Client: The binder covers a stretch of β-sheet and its neighbouring loops on an IS200/IS605 family transposase.

The target sequence is MENEKYTHKKGIVYLNQYHIVFCPKYRRKVLVGDIERDLKRIFEEVAKEHDVQIKAMEIMPDHVHLFISFDPRQHLHKIIQAFKGKSSRILREKYPSLKSRLPSLWTRSYFCCTVGYISEEAVKQYIENQKNV

The starting 93-residue minibinder is MSEEELEKVKKRLEEIAKEVVKEFIEAKKIPVGPDDSGDVTIRKKVAGVPLEFKYNREDEDLSLEDFKFLFRKFLDRVLEGFRRGDFDEVRRQ

Predicted structure:
Amino acid sequence: MENEKYTHKKGIVYLNQYHIVFCPKYRRKVLVGDIERDLKRIFEEVAKEHDVQIKAMEIMPDHVHLFISFDPRQHLHKIIQAFKGKSSRILREKYPSLKSRLPSLWTRSYFCCTVGYISEEAVKQYIENQKNV
Amino acid sequence: MSEEELEKVKKRLEEIAKEVVKEFIEAKKIPVGPDDSGDVTIRKKVAGVPLEFKYNREDEDLSLEDFKFLFRKFLDRVLEGFRRGDFDEVRRQ
Repeated sequence: MENEKYTHKKGIVYLNQYHIVFCPKYRRKVLVGDIERDLKRIFEEVAKEHDVQIKAMEIMPDHVHLFISFDPRQHLHKIIQAFKGKSSRILREKYPSLKSRLPSLWTRSYFCCTVGYISEEAVKQYIENQKNV
Repeated sequence: MSEEELEKVKKRLEEIAKEVVKEFIEAKKIPVGPDDSGDVTIRKKVAGVPLEFKYNREDEDLSLEDFKFLFRKFLDRVLEGFRRGDFDEVRRQ
């Protein structure tokens, strides 16, 4: 299934992965049909924009499971806000029922757990590359 | 991970479920003041793996029943991750 444990990016070797769950406001069953399809596309776009790898994505009618990987120098909270914020803005603009029925698309809450590791040798190489005296 | 180790993880997750529900109920009783964001982070650990739930006390739309449902779905995913070996590196740290 997943054969590679580590990501090589910008001189850092890392394993920084999160399992995340969150849901629409009031746990409404709105993530279906065209909304589900558009949500999937938007999440893929956000991931690309923020240099995040989506390792798994499951969109249920009333909640989302994401398994993502990214550079540990990025903050998890900001990554989650990017996924939530862009999707809420676009979907509520495109689908009037989401705008009229919900004050925002998502709850502020989420659950997460981490699978993380940063290579000491990649850190040493990064520090060495910063020497320019 | 052995079947015996997985059973210990499962028992710990059941304990965490009860603890987190109690903490959620208690935290929701605390009013959000002018200089308070209302944001809460509940942190737990199972077999060396950190678990985190973040919520806002002013999030009126996250009922106790919805919280329990989502938290159960999250814990199911965590147990599956242990079964697959997803957390093996974190556990060694």

How do they meet?

Consultant: The binder's second strand pairs with the target strand around Y110 and C112, its second helix lies across target V21 and F111, and the loop between them reaches target K25 and Y26. All structures and binding changes here are computed, not measured.

Client: Binder loop residue L62 grazes target S109, and K73 in helix 2 rests against target H63. Is L62N/K73H a gain, a loss or neutral?

Consultant: A predicted loss. Both replacements keep those contacts, but binder F69 loses target H63. Neither substitution can be blamed alone.

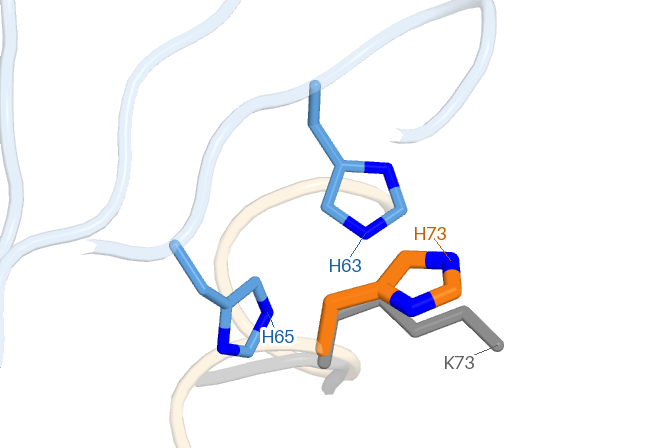
K73H is shown with the old side chain gray, the new one orange, and target H63 and H65 blue. Throughout, dashed lines are the polar contacts of just the one model drawn; the text follows the consensus of the predictions, so the two can differ.

Client: Can L62F, replacing that same leucine near target S109, be regarded as beneficial?

Consultant: No, it is predicted to be inconsequential. The ring meets target T107 and S109, and binder D61 hydrogen-bonds to target Y26, but binder F69 loses target H63, perhaps cancelling the benefit.

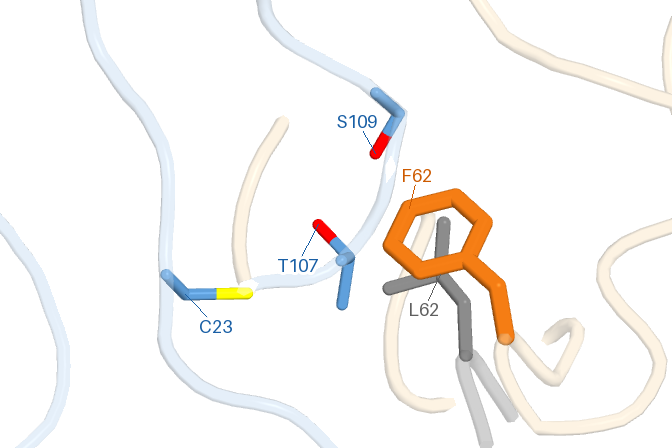
L62F is shown with target C23, T107 and S109.

Client: R77 in helix 2 forms a salt bridge with target E58 and touches H65. Would R77E beat the starting design?

Consultant: Probably not; it is expected to fall short. Glutamate keeps the H65 contact but puts a negative charge beside E58, likely turning attraction into repulsion.

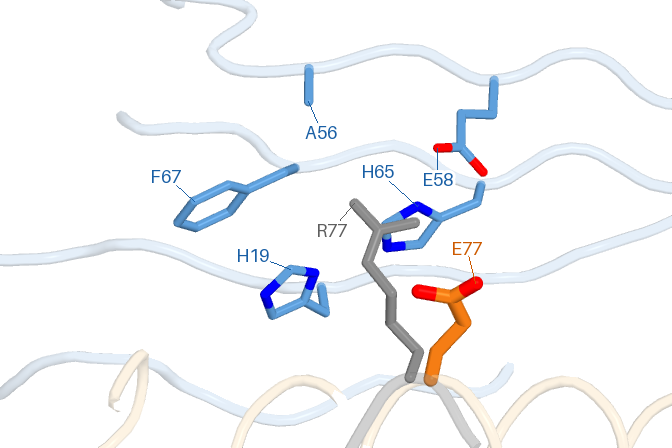
R77E is shown with target E58 and H65.

Client: Loop residue D61 touches target K25 and Y26, pairing with the lysine's charge, while D86 in helix 3 skims target H19 and V115. Is D61G/D86E beneficial, detrimental or neutral?

Consultant: Beneficial, as modelled, so this mutant becomes the current lead. G61 makes a backbone hydrogen bond with target Y26, E86 hydrogen-bonds to target H19, and binder L62 gains target T107. Glycine's flexibility and glutamate's reach may both contribute.

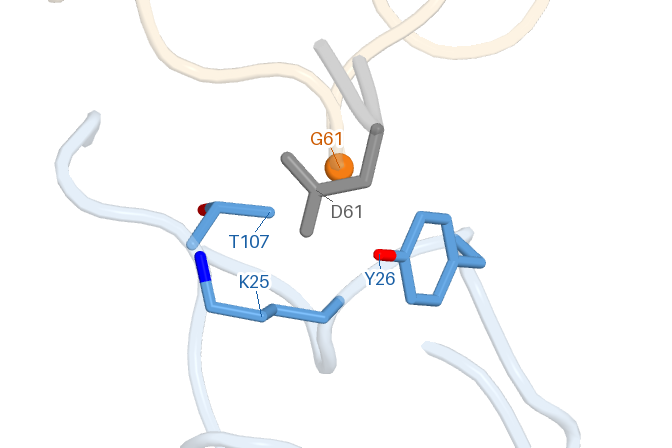
D61G is shown with target K25, Y26 and T107.

Client: K54 in strand 2 lies against target Y110, backbones paired, and F69 in helix 2 covers target R27, D62 and H63. What happens with K54D/F69V?

Consultant: Predicted binding deteriorates sharply, and the binder cannot be placed reliably. Aspartate generally suits strands poorly, as valine does helices, so either could be responsible.

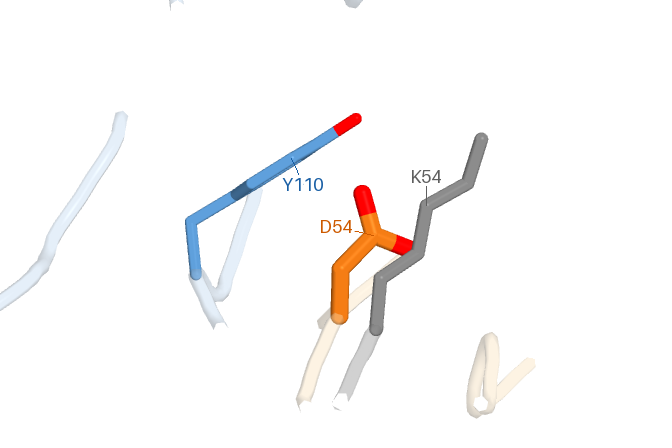
K54D is shown by target Y110, with the mutant laid onto the earlier pose.

Client: D66 in helix 2 forms a salt bridge with target R27. Any benefit from D66Q?

Consultant: None; it is a large predicted liability. Glutamine touches target Y26 and R27 and hydrogen-bonds to the Y26 backbone, while binder L62 loses target T107. Neutral contacts apparently cannot replace the charge pair.

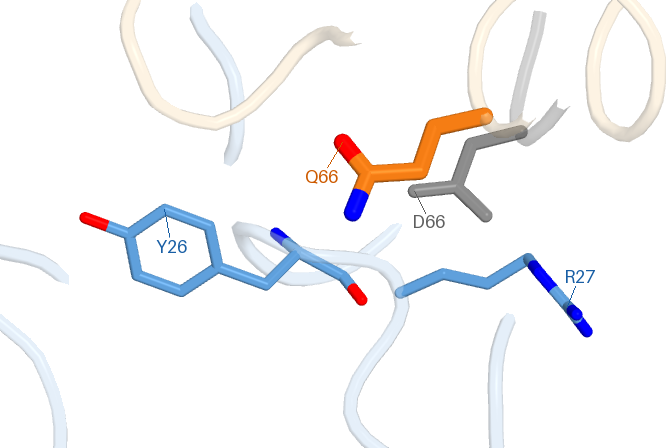
D66Q is shown with target Y26 and R27.

Client: E52 in strand 2 rests on target C112 and bonds to its backbone, as G61 bonds to that of target Y26. Is E52Y/G61M a gain, a loss or neutral?

Consultant: A large computed loss. Both backbone bonds survive and new contacts appear, including methionine against target K25 and Y26. However, the packing against C112 goes, binder D59 loses its salt bridge to K25, and binder F69 leaves target D62. Crowding in the loop is one possible cause.

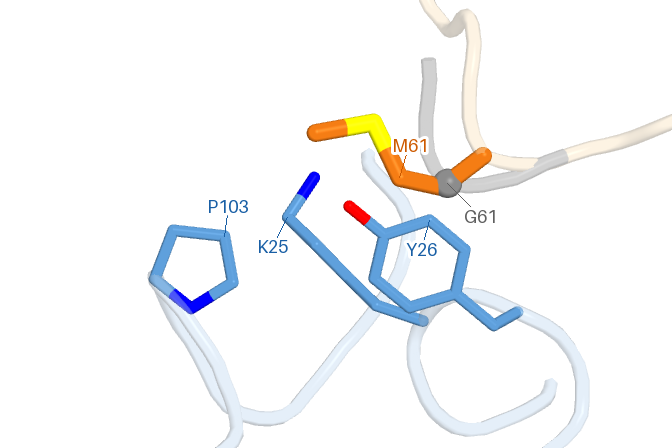
G61M is shown with target K25, Y26 and P103.

Client: Binder K54 partners target Y110. Can K54E be considered beneficial?

Consultant: No, the prediction hardly moves. Glutamate keeps the backbone pairing and adds hydrogen bonds to target H77 and Y110. Negative charge here therefore seems an unlikely explanation for K54D/F69V.

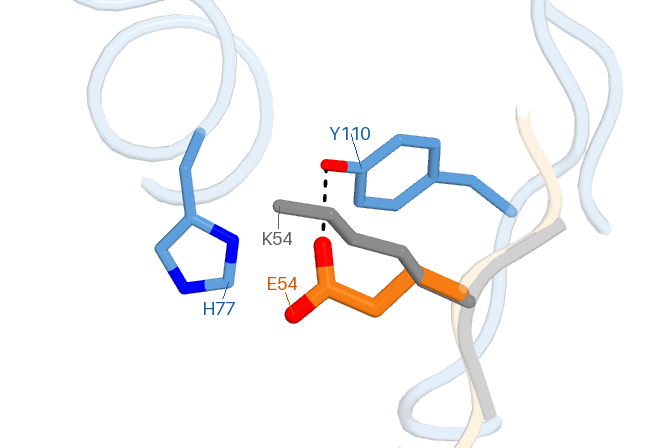
K54E is shown with target H77 and Y110.

Client: Binder L62 now sits against target T107. Would L62F beat the current lead?

Consultant: Most likely, yes, and this predicted gain is carried forward. The ring contacts target C23, T107 and S109, with some contacts shifting elsewhere. Since it is neutral in the starting design, its benefit appears to depend on D61G/D86E, plausibly because the adjacent glycine lets it settle.

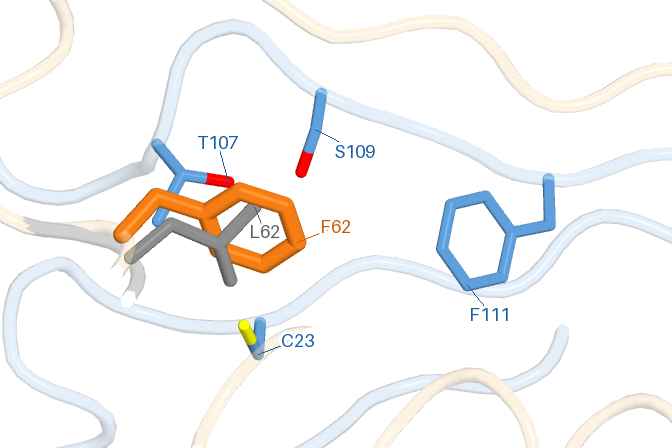
L62F is shown with target C23, T107, S109 and F111.

Client: F71 in helix 2 leans on target F111. Which label fits F71A: beneficial, detrimental or neutral?

Consultant: Beneficial, by prediction, and it joins the current lead. Alanine scarcely reaches F111, but binder F62 now does. Removing one ring may make room for another.

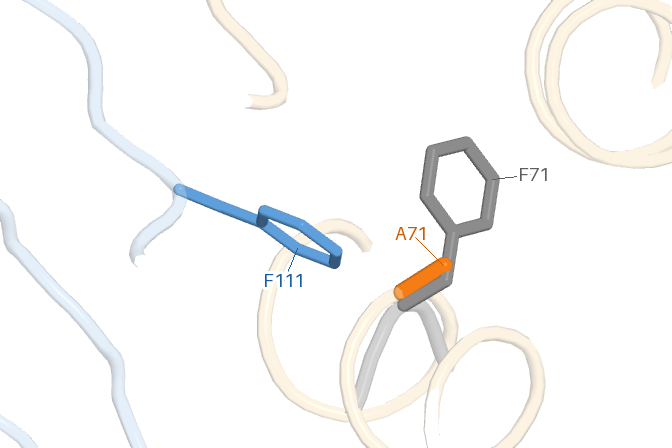
F71A is shown with target F111.

Client: F74 in helix 2 covers target V21, F111, C112 and C113, and E89 in helix 3 touches target L15. What happens with F74S/E89V?

Consultant: Binding is expected to weaken. Serine retains only F111, valine moves to target Y126, and binder F62 and F67 both lose target F111. Emptying the hydrophobic centre is the likely cause, though the substitutions are not separated.

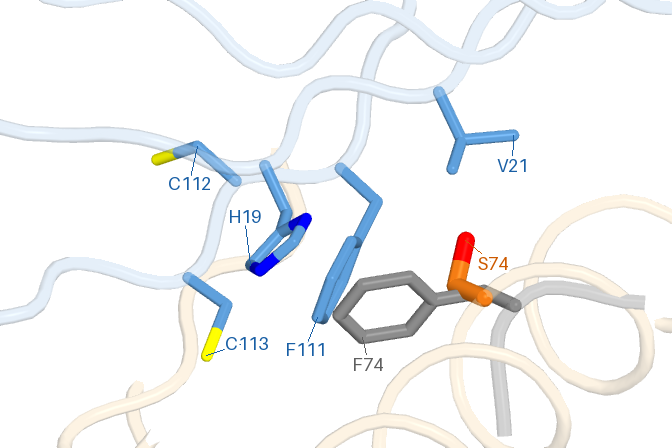
F74S is shown with target V21, F111, C112 and C113.

Client: Binder F69 spans target R27, D62 and H63. Any benefit from F69I?

Consultant: No predicted benefit, and no harm. Isoleucine keeps only R27, suggesting that the ring's other contacts add little.

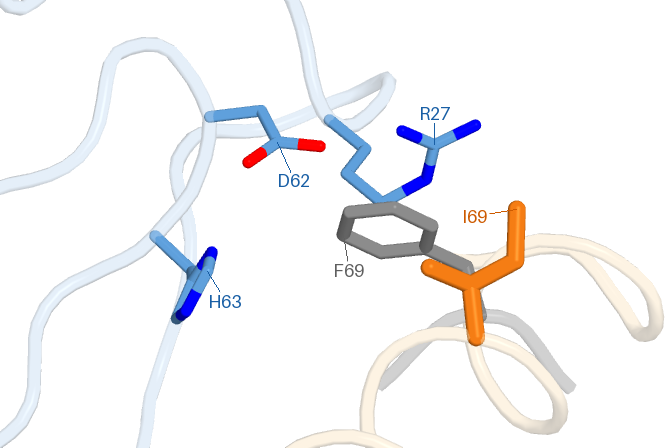
F69I is shown with target R27, D62 and H63.

Client: Binder F74 sits among target V21, F111, C112 and C113. Is F74W a gain, a loss or neutral?

Consultant: A modelled loss. Tryptophan touches the same residues, so those contacts do not explain it. Binder R77 loses target H19, possibly reflecting crowding by the larger ring.

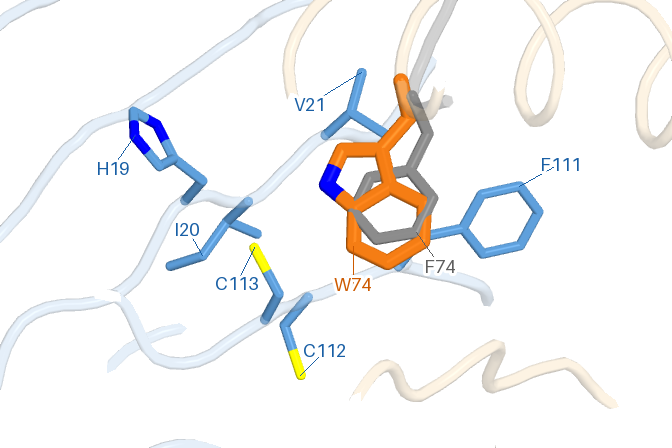
F74W is shown with target H19, V21, F111 and C113.

Client: Binder A71 lies at the edge of target F111, and F74 covers that same hydrophobic patch. Can A71D/F74Y be regarded as beneficial?

Consultant: No, it is predicted to be strongly detrimental, with no dependable bound arrangement. Burying a carboxylate, a hydroxyl or both is probably costly.

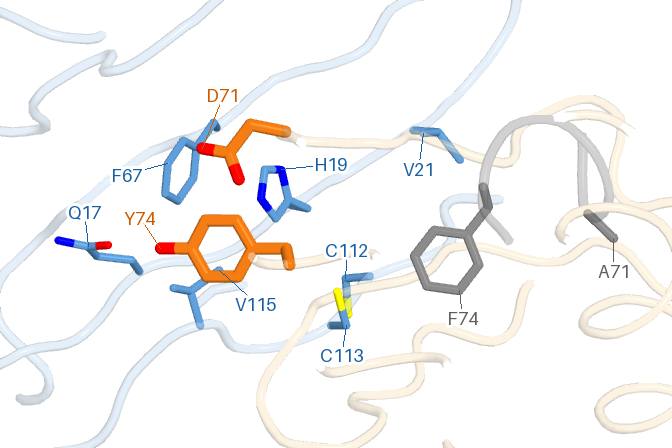
A71D/F74Y is shown by target H19, V21, C112 and C113, with the mutant laid onto the earlier pose.

Client: Binder E89 touches target L15. Would E89M outdo the current lead?

Consultant: Probably not; they are predicted to be even. Methionine instead meets target I118, V123 and Y126, apparently an equal trade.

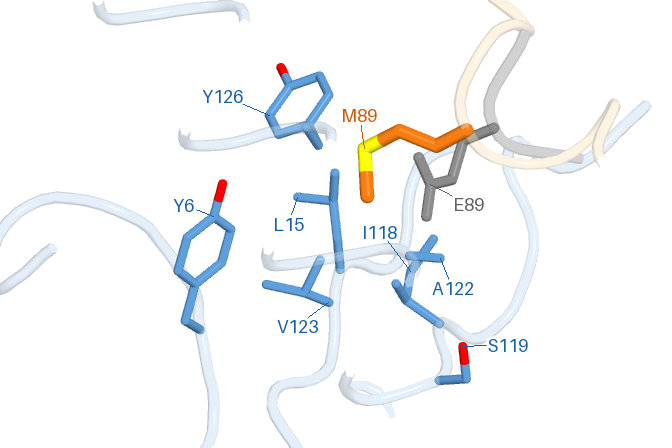
E89M is shown with target L15, I118, V123 and Y126.

Client: What happens with F74D, replacing the ring over target V21, F111, C112 and C113?

Consultant: Computed binding deteriorates greatly, and the binder's placement becomes uncertain. Aspartate likely leaves a cavity and puts a charge against a nonpolar surface.

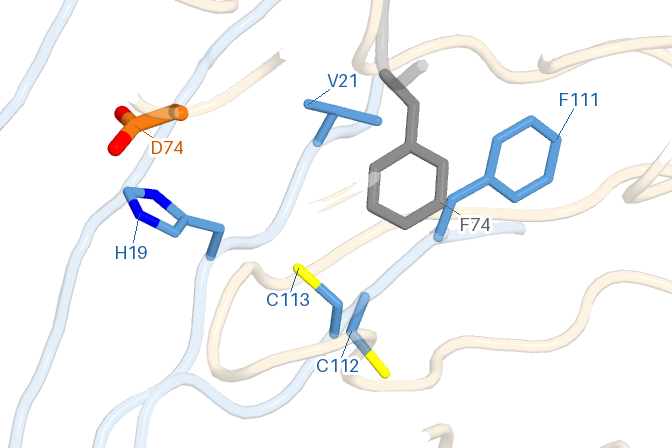
F74D is shown by target V21, F111, C112 and C113, with the mutant laid onto the earlier pose.

Client: F87 in helix 3 contacts target C113 and V115. Any benefit from F87V?

Consultant: Neither benefit nor harm is predicted. Valine keeps only V115, so a smaller hydrophobic side chain seems sufficient.

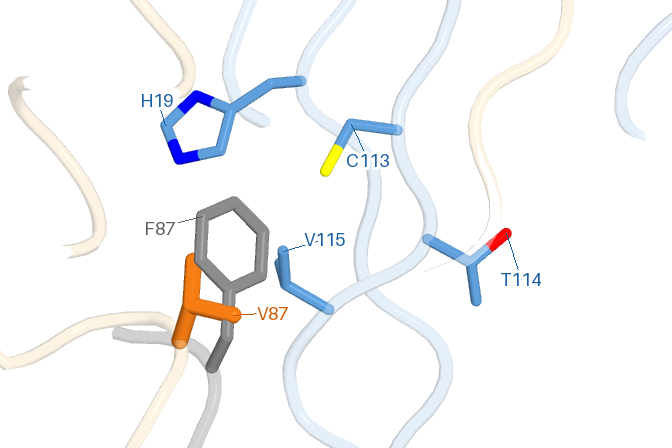
F87V is shown with target C113 and V115.

Client: N56 in strand 2 rests against target R108. Is N56W a gain, a loss or neutral?

Consultant: Neutral, as computed. Tryptophan adds target H77 and S109, but binder D39 loses its salt bridge to R108 and binder F62 loses target F111. These changes may offset each other.

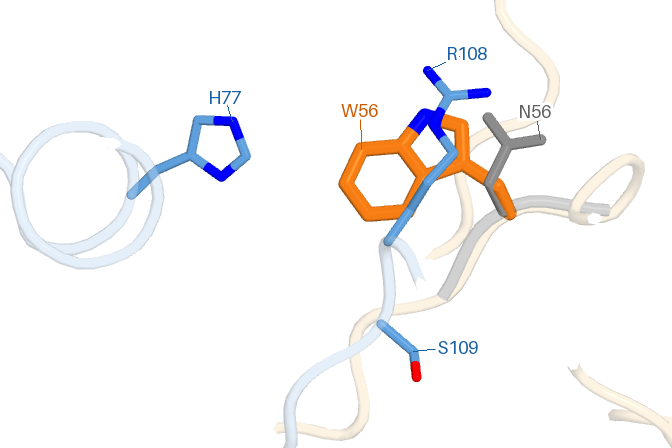
N56W is shown with target H77, R108 and S109.

Client: Binder E52 pairs with the backbone of target C112, and L70 in helix 2 nestles among target V21, F22, C23 and F111. Is E52H/L70W beneficial, detrimental or neutral?

Consultant: Severely detrimental, by prediction. The binder sits differently, with histidine bonding to target T114 and tryptophan meeting target V21, H63, H65 and F111. The bulky ring may push the strands out of register, though histidine could contribute.

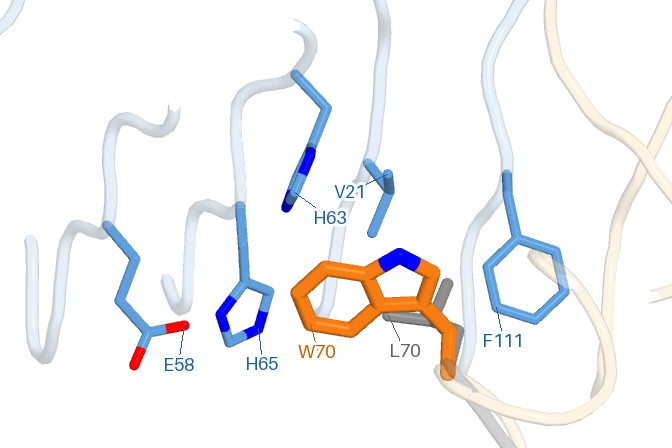
L70W is shown by target V21, H63, H65 and F111, with the old binder laid onto the new pose.

Client: Which design comes out best?

Consultant: The one carrying D61G/L62F/F71A/D86E, which is predicted to bind far better than the start and has a confidently modelled interface.

Its sequence is MSEEELEKVKKRLEEIAKEVVKEFIEAKKIPVGPDDSGDVTIRKKVAGVPLEFKYNREDEGFSLEDFKFLARKFLDRVLEGFRRGEFDEVRRQ

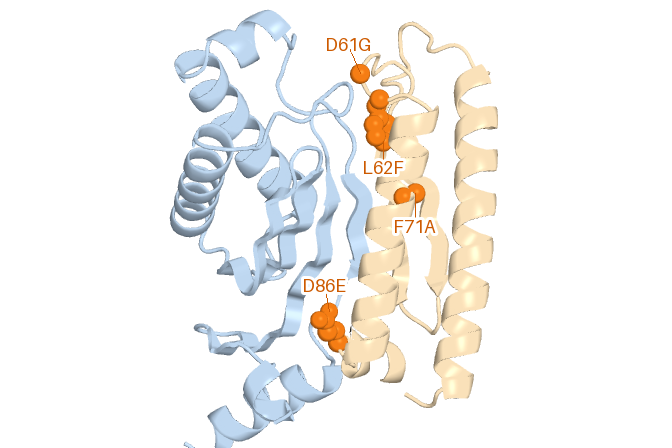
The final complex shows the target pale blue, the binder pale orange, and side chains differing from the start as orange spheres.

Client: What does this target want from a binder?

Consultant: The predictions favor a strand whose backbone at positions 52 and 54 pairs with target C112 and Y110, beside a hydrophobic centre where binder L70 and F74 cover target V21 and F111. Phenylalanine at 74 fares better than either tryptophan or aspartate.

Around that centre, they favor an acidic residue at 66 facing target R27, glycine at 61 together with glutamate at 86, and, in that setting, phenylalanine at 62 with a small alanine at 71. Binder positions 54, 56, 69, 87 and 89 each tolerate a replacement without gaining from it, even when contacts are added.

They disfavor a negative charge facing target E58, losing the charge at 66, and polar or oversized side chains in the hydrophobic centre.